The target is an HTH lysR-type domain-containing protein from Gammaproteobacteria.

Target sequence: MKLQQMRFVVAIADNQLNVSNAAKALYTSQPGVSRQLRLMEEELDLVIYQRKGKQITGITVQGEYVLAGFREILQKVGEIKYITKTMTLQQDKLEPQYAIAV

Starting nanobody, numbered sequentially along the chain: QVQLVESGGGLVQAGGSLRLSCAASGFTYRPLGMRWYRQAPGKEREWVAAILLVLGKTYYADSVKGRFTISRDNAKNTVYLQMNSLKPEDTAVYYCNVETMDYFFRLLDYWGQGTQVTVSA

Predicted structure:
């Protein structure tokens, strides 16, 4: 299970269940996002998103639990990166002296 | 869309108190840090206070230590600046700044429109 896969799966929910819009938000291809979703559903042995034909129409009950977990994992990774960056600054203040990491 | 709304500014006499609020909405990921800045007429914007939201740890500029307190209400996604023992030199437009992350864990920051604080002698 990889952080990239979690980002891809979560981005679908964040982009109105539209895989093409999720791919745009991730600067990647729609087939790439679809593949990572299938691999994640196979690894977890469950269906995260409801489908009607090829269109995602909703989130399954198990999918809601999985998405909530992935959001917390991604949030925690971001928090760890932020704290470690802050710990390299002066101890008693949090100044914006850093270059934007883009 | 991300929005930051400052409120609570106004006119107050020296020695008085004000509480500023910064309400944040529209974030995909919860904010990581929040800061207050101020800008007096003809001066550079200066940092005032910060909160590291994960740990709740607070930081202050030397000019405001002991007089200002930054706090949060995570349920309302709001940060406050309690300003006590106000001085005329505290007169400025106060700005809220919020840091968050994108899907690639790169830092993004957002600014509010500011709220005026005027401290009369």
């Amino acid at each position: 299970m990889k952080l990239q896969q979690m980002r891809f799966v979560v981005a679908i929910a964040d982009n109105q269940l539209n895989v093409s819009n999720a791919a745009k938000a991730l600067y990647t291809s729609q087939p790439g996002v679809s593949r990572q979703l299938r691999l994640m559903e196979e690894e977890l042995d469950l269906v995260i998103y409801q489908r009607k034909g090829k269109q995602i129409t909703g989130i399954t009950v198990q999918g809601e639990y999985v998405l909530a977990g992935f959001r917390e994992i991604l949030q925690k990774v971001g928090e760890i990166k932020y704290i470690t960056k802050t710990m390299t600054l002066q101890q008693d203040k949090l100044e914006p002296q850093y270059a934007i990491a883009v | 869309q991300v929005q930051l709304v400052e409120s609570g500014g106004g006119l107050v006499q020296a020695g008085g108190s004000l509480r500023l609020s910064c309400a944040a909405s529209g974030f995909t990921y919860r904010p990581l840090g929040m800061r207050w800045y101020r800008q007096a007429p003809g001066k550079e914007r200066e940092w005032v206070a910060a909160i590291l939201l994960v740990l709740g740890k607070t930081y202050y500029a030397d000019s405001v230590k002991g007089r200002f307190t930054i706090s949060r209400d995570n349920a309302k996604n709001t940060v406050y600046l309690q300003m006590n023992s106000l001085k005329p030199e505290d007169t400025a437009v106060y700005y809220c700044n919020v840091e968050t992350m994108d899907y690639f864990f790169r830092l993004l920051d957002y600014w509010g429109q500011g709220t005026q604080v005027t401290v009369s002698a």

All structures and binding changes here are computed from predicted interfaces, not measured.

The first mutant carries R106S in CDR3, where the binder's Arg106 only grazes target Tyr27. Predicted affinity is essentially unchanged. Ser106 finds no lasting partner, while framework Trp47 gains a contact with target Pro96. The arginine seems to contribute little, and the starting design remains the template.

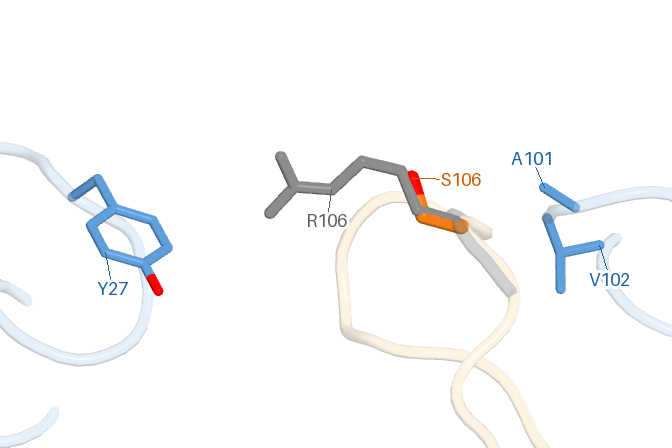
R106S near target Tyr27, Ala101 and Val102, with the old side chain in gray, the new one in orange and target residues in blue. Dashes in these pictures mark polar contacts in a single prediction; the discussion ignores those that don't recur across predictions.

L107Y replaces a CDR3 leucine that rests against target Tyr82. The mutant is predicted to bind about as well as the template. Tyr107 keeps that contact and also reaches target Lys85, but touching a flexible lysine may add little. The template keeps its leucine.

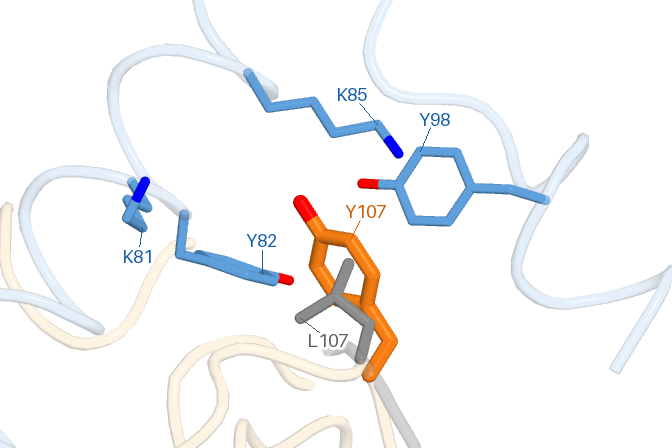
L107Y with target Lys81, Tyr82, Lys85 and Tyr98.

L32W and Y103W come together. In CDR1, Leu32 lies against target Glu79 and Tyr82. In CDR3, Tyr103 makes a backbone hydrogen bond to target Arg7, hydrogen-bonds to Asp14, and touches Ala11, Asp14 and Leu26. The pair is computed to be strongly unfavorable and is dropped. No reliable binding arrangement emerges. A bulky indole could crowd either site, but the two effects cannot be separated.

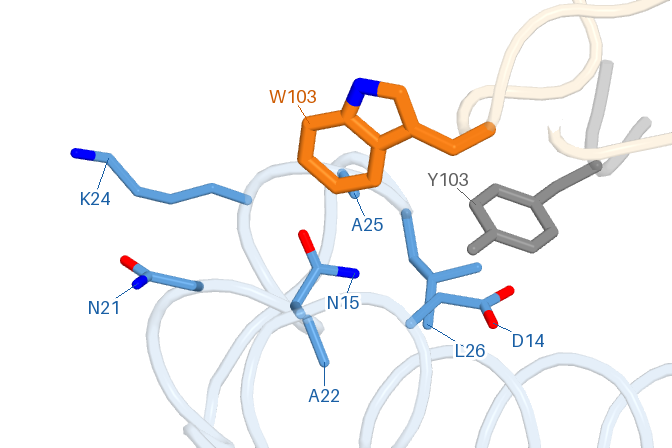
Y103W laid onto the template's pose, with target Asp14, Asn15, Ala25 and Leu26.

Y59F removes the hydroxyl from a CDR2 tyrosine that touches target Leu94. The calculation shows no real preference, so the template stands. Phe59 lies along target Leu94, Glu95 and Pro96, suggesting that the ring is enough for contact with this loop.

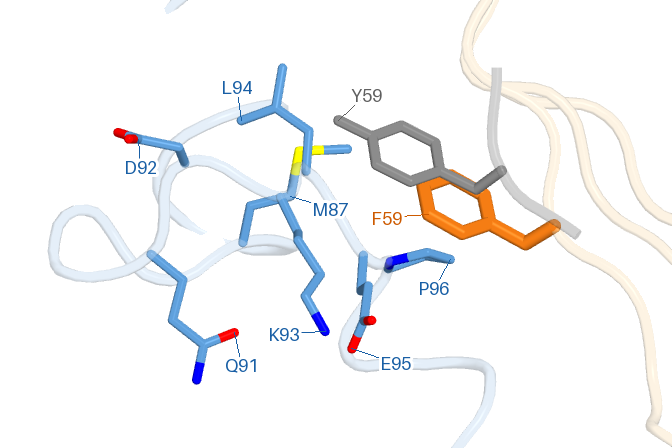
Y59F beside the target stretch from Gln91 to Pro96.

The next mutant combines R30N in CDR1 with R106F in CDR3. Arg30 forms salt bridges with target Glu72 and Glu79, leans on Gln75 and makes a backbone hydrogen bond to it; Arg106 brushes target Tyr27. Predicted affinity holds steady, and neither edit is kept. Asn30 hardly reaches target Gln75, and Phe106 has no consistent contact. The salt bridges may be worth less than they appear, as often happens when water competes for charged groups.

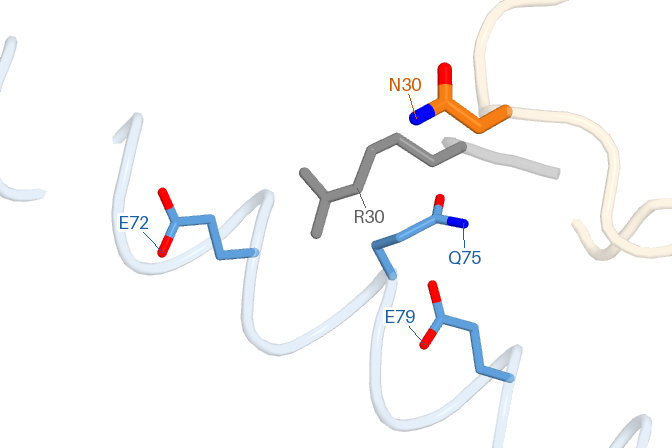
R30N with target Glu72, Gln75 and Glu79.

F105Y adds a hydroxyl to a CDR3 ring seated on target Leu74, Val77, Gly78 and Lys81. The edit is computed to be neutral. Tyr105 hydrogen-bonds to the backbone of target Leu74 and keeps the other contacts. The new bond may only repay the cost of stripping water from the hydroxyl. Phe105 stays in the template.

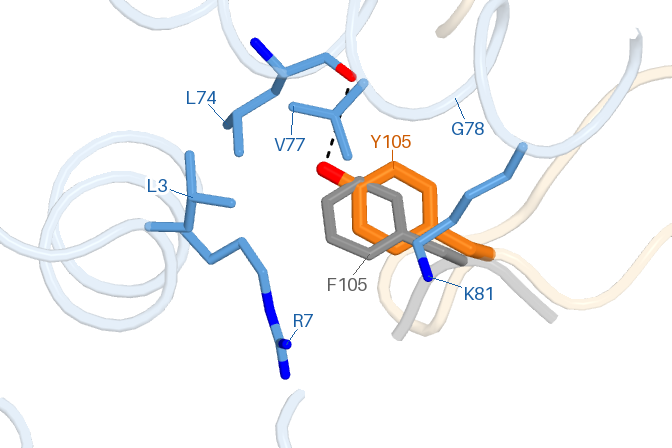
F105Y with target Leu74, Val77, Gly78 and Lys81.

D109S changes a CDR3 aspartate that has no stable contact with the target. Predicted affinity rises, and this mutant becomes the template. Ser109 makes no lasting contact either, but other CDR3 residues rearrange. The binder's Met101 trades target Gln75 for Tyr82, and its Tyr103 moves onto target Val10 and Leu74, giving up Ala11 and the hydrogen bond to Asp14. The benefit is presumably indirect, through loop shape or the removal of a negative charge.

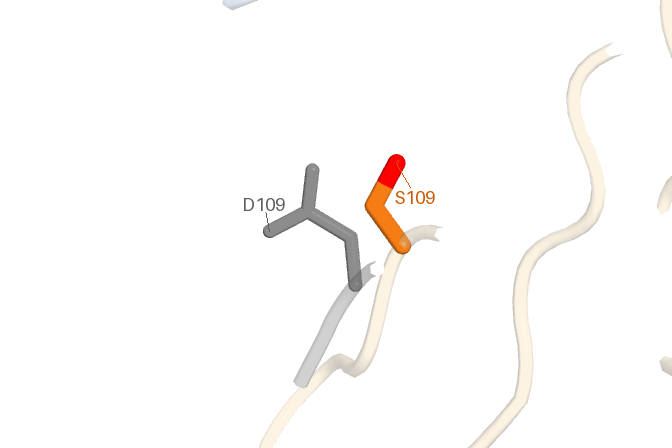
D109S, with no target residue close enough to be drawn.

T28K alters a CDR1 threonine with no regular partner, and L55I alters a CDR2 leucine that touches target Ile83. Together they leave predicted binding about where it was, and the template is retained. Lys28 forms a salt bridge with target Asp14, Ile55 keeps the Ile83 contact, and the binder's Tyr103 gains a hydrogen bond to target Arg71. Added polar contacts evidently need not yield a net gain.

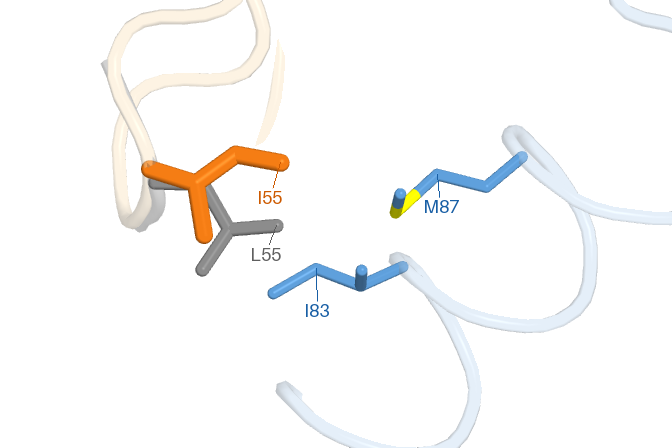
L55I with target Ile83 and Met87.

L32V and Y103H are made together. Leu32 sits on target Glu79 and Tyr82, while Tyr103 now touches target Val10 and Leu74 and keeps its backbone hydrogen bond to Arg7. The mutant is predicted to bind far worse and is set aside. It has no dependable docked structure. Both larger and smaller side chains have now fared badly at this pair of positions, so at least one probably needs a close fit.

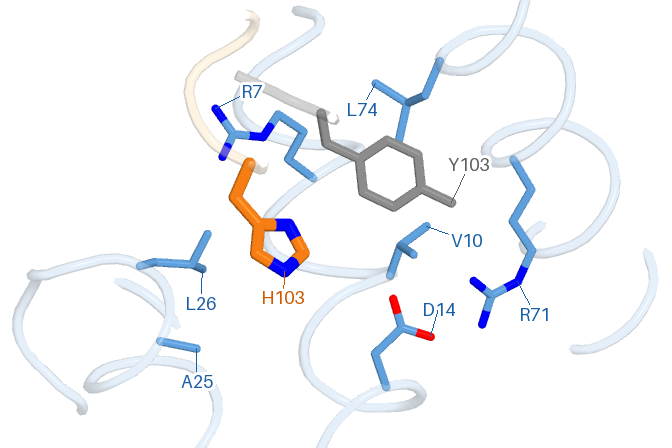
Y103H with target Arg7, Val10, Asp14, Leu26, Arg71 and Leu74.

R30K is paired with G33I, both in CDR1. Arg30 bridges target Glu72 and Glu79 and touches Gln75, while Gly33 sits at the edge of target Tyr82. The calculation disfavors the pair, leaving the template as it is. Lys30 holds on to target Gln75, with a backbone hydrogen bond, but loses the salt bridges. Ile33 reaches target Tyr82 and Leu94, and the binder's Tyr103 meets target Arg71. However, the binder's Glu99 stops packing against target Tyr82, and its Phe105 leaves target Leu3. Since asparagine was tolerated at position 30, crowding by Ile33 is a plausible cause, though untested alone.

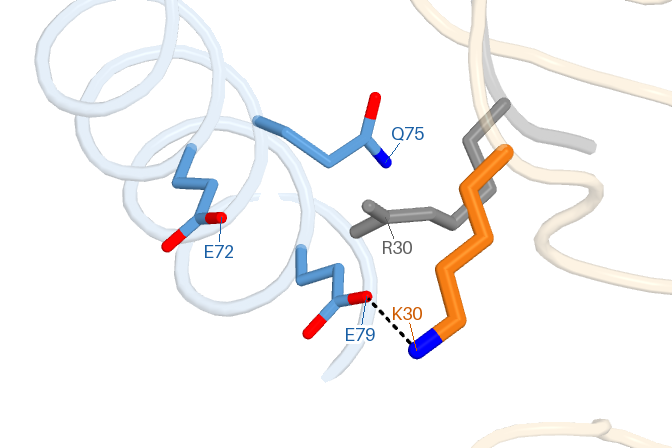
R30K with target Glu72, Gln75 and Glu79.

K57S shortens a CDR2 lysine that makes no persistent contact with the target. Predicted affinity does not move appreciably, and the edit is not adopted. Ser57 also stays out of the interface, which probably explains the indifference, although the binder's Tyr103 picks up a hydrogen bond to target Arg71.

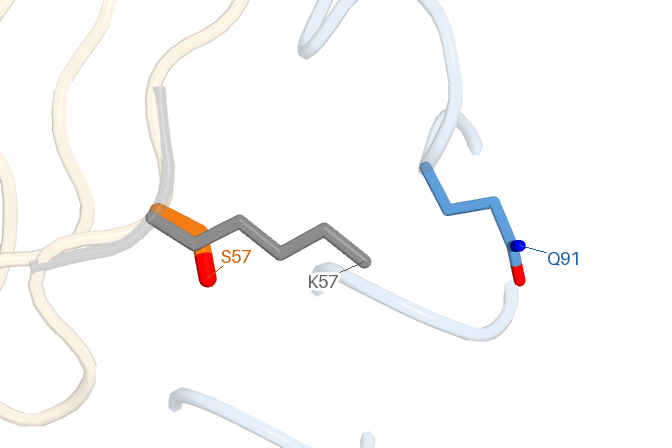
K57S near target Gln91.

R30M accompanies L107Y, replacing the arginine that engages target Glu72, Gln75 and Glu79 and the leucine on target Tyr82. Predicted affinity falls sharply, and both edits are discarded. The complex cannot be placed with confidence. L107Y alone was neutral on the starting design, so suspicion falls on Met30 or on the combination. Loss of charge is an incomplete explanation, given the asparagine mutant; a nonpolar side chain may be poorly suited to a site between glutamates.

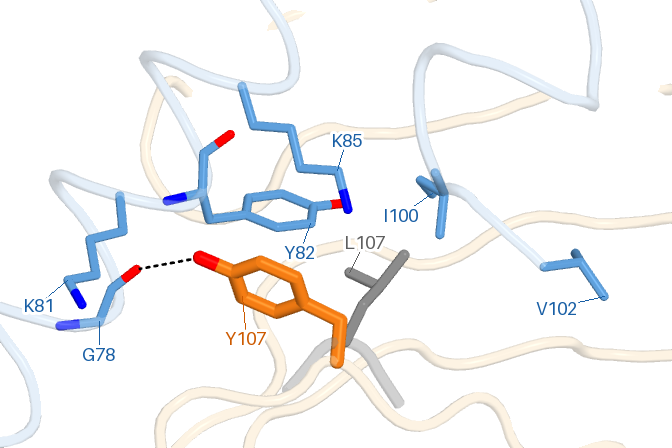
L107Y with target Gly78, Lys81, Tyr82 and Lys85.

R35D in CDR1 and E99Y in CDR3 both lie near target Tyr82. Arg35 touches it lightly, and Glu99 both hydrogen-bonds to it and packs against it. This mutant is strongly disfavored by the calculation, so the template is unchanged. No trustworthy pose is found. Reversing one charge and replacing another with a large ring may disrupt the polar surroundings of target Tyr82, but neither edit can be singled out.

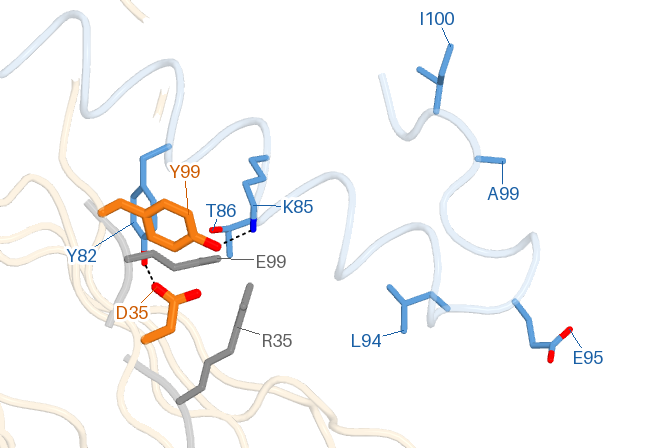
E99Y and R35D with target Tyr82, Lys85, Thr86 and Leu94.

G33F and M101F introduce rings in CDR1 and CDR3. Gly33 just skims target Tyr82, and Met101 lies across target Gly78, Lys81 and Tyr82. The mutant is predicted to bind worse and is not carried forward. Phe33 meets target Tyr82, Phe101 sits on target Leu74, Gln75 and Gly78, and the binder shifts. Its Tyr29 gains target Leu74 and Gln75, its Tyr103 exchanges target Val10 and Leu74 for Ala11, and its Phe105 loses target Leu3. Both mutants that enlarge Gly33 are disfavored, hinting at limited room there, though each carries a second edit.

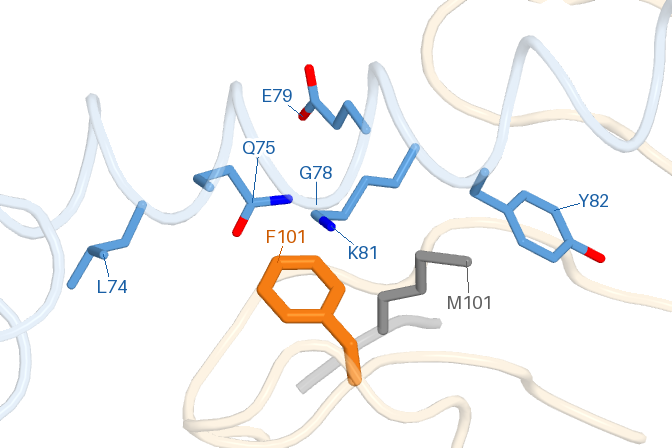
M101F with target Leu74, Gln75, Gly78, Lys81 and Tyr82.

T28K is next combined with V54P. Thr28 has no steady partner, and Val54 in CDR2 touches target Glu79 and Ile83. The pair is computed to be favorable, and both edits enter the template. Pro54 preserves the valine's contacts, Lys28 pairs with target Asp14, and the binder's Tyr103 hydrogen-bonds to target Arg71. Those polar contacts also appeared with T28K and L55I, without a gain. This points toward the proline, which may stiffen CDR2 in a suitable shape, although it is not tested alone.

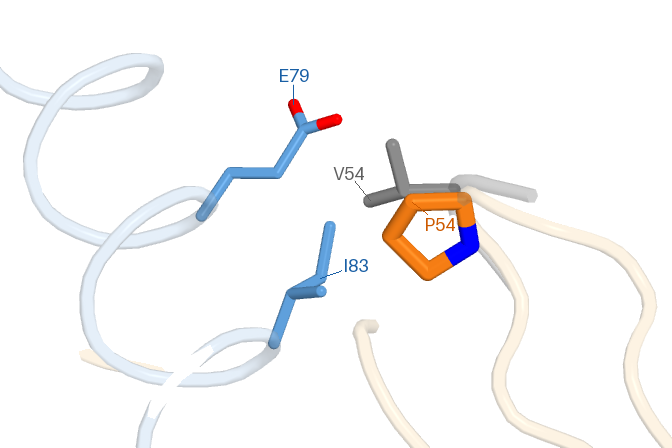
V54P with target Glu79 and Ile83.

Y29F in CDR1 comes with R106I in CDR3. In the current template, Tyr29 makes only glancing contact with target Gln75, and Arg106 has no stable contact. The calculation favors this mutant, making it the new template. Phe29 settles against target Leu74 and Gln75, while Ile106 stays clear of the target. As the pose shifts, the binder's Met101 moves from target Tyr82 to Gln75, its Tyr103 trades target Val10 for Arg7 and Ala11, and its Lys28 loses the salt bridge. A less polar ring may seat better on target Leu74. Earlier mutants at position 106 were neutral, but a contribution from Ile106 cannot be excluded.

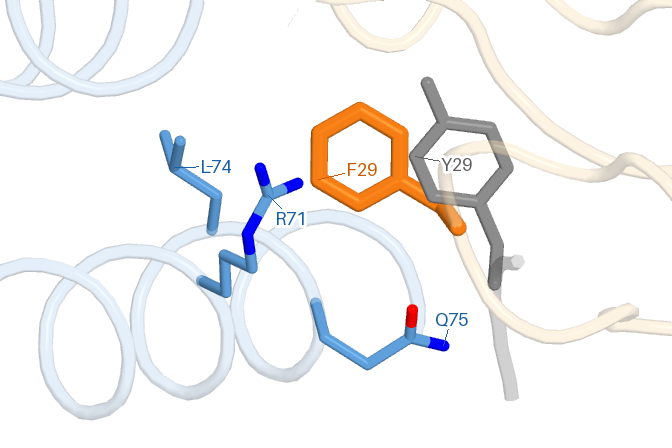
Y29F with target Arg71, Leu74 and Gln75.

Y103L and F105Y both change CDR3. Tyr103 lies against target Arg7, Ala11, Asp14 and Leu26, hydrogen-bonding to Asp14 and, through the backbone, to Arg7. Phe105 covers target Leu3, Leu74, Val77, Gly78 and Lys81. Predicted affinity falls steeply, and the template is kept. In a shifted pose, Leu103 retains only the backbone bond and the contact with target Ala11. Tyr105 again bonds to the backbone of target Leu74 and now touches Arg7, but loses Leu3. Because F105Y was neutral on the starting design, losing the ring and hydroxyl of Tyr103 is the likelier cause.

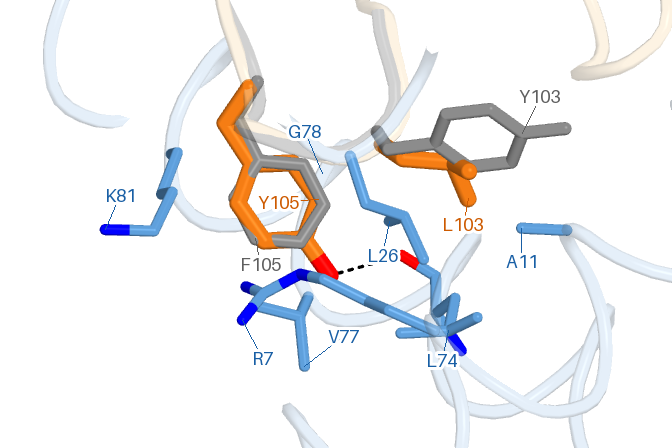
F105Y and Y103L with target Arg7, Ala11, Leu26, Leu74 and Val77.

The best design overall carries T28K, Y29F, V54P, R106I and D109S, and is predicted to bind far better than the starting nanobody.

Final sequence: QVQLVESGGGLVQAGGSLRLSCAASGFKFRPLGMRWYRQAPGKEREWVAAILLPLGKTYYADSVKGRFTISRDNAKNTVYLQMNSLKPEDTAVYYCNVETMDYFFILLSYWGQGTQVTVSA

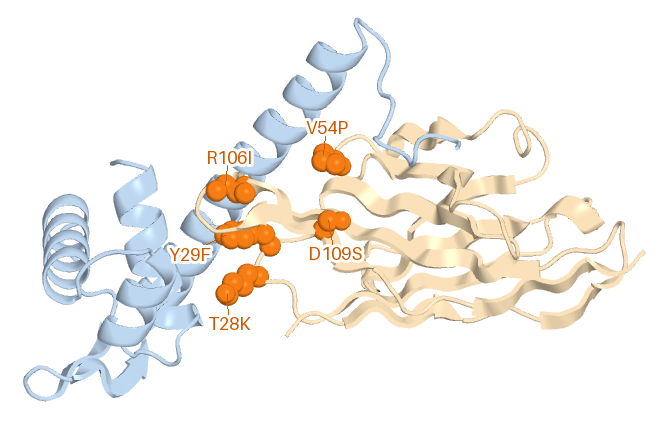
The final complex, with the target in pale blue, the binder in pale orange and side chains that differ from the start as orange spheres.

The predictions favor a binder that covers the target's helical surface from Leu74 to Ile83 with closely fitting, mostly nonpolar side chains: Phe29, Leu32, Pro54, Leu55, Met101, Phe105 and Leu107. Tyrosine also appears acceptable at binder positions 105 and 107. Beside target Arg7, Ala11, Asp14 and Leu26, they favor keeping the binder's Tyr103, since every mutant replacing it is strongly disfavored, albeit always with a second edit. Its neighbor Phe104 adds packing on target Arg7 and Leu26.

Polar groups are favored in a few places. The binder's Arg35 and Glu99 hydrogen-bond to target Tyr82, and its Arg30 faces target Glu72 and Glu79, where polarity may matter more than charge. Away from direct contact, serine is favored over aspartate at binder position 109, while positions 57 and 106 appear permissive. The predictions argue against bulk at position 33, methionine at position 30, resizing Leu32 along with Tyr103, and making R35D and E99Y together. They also give little reason to pursue an extra salt bridge or hydrogen bond for its own sake.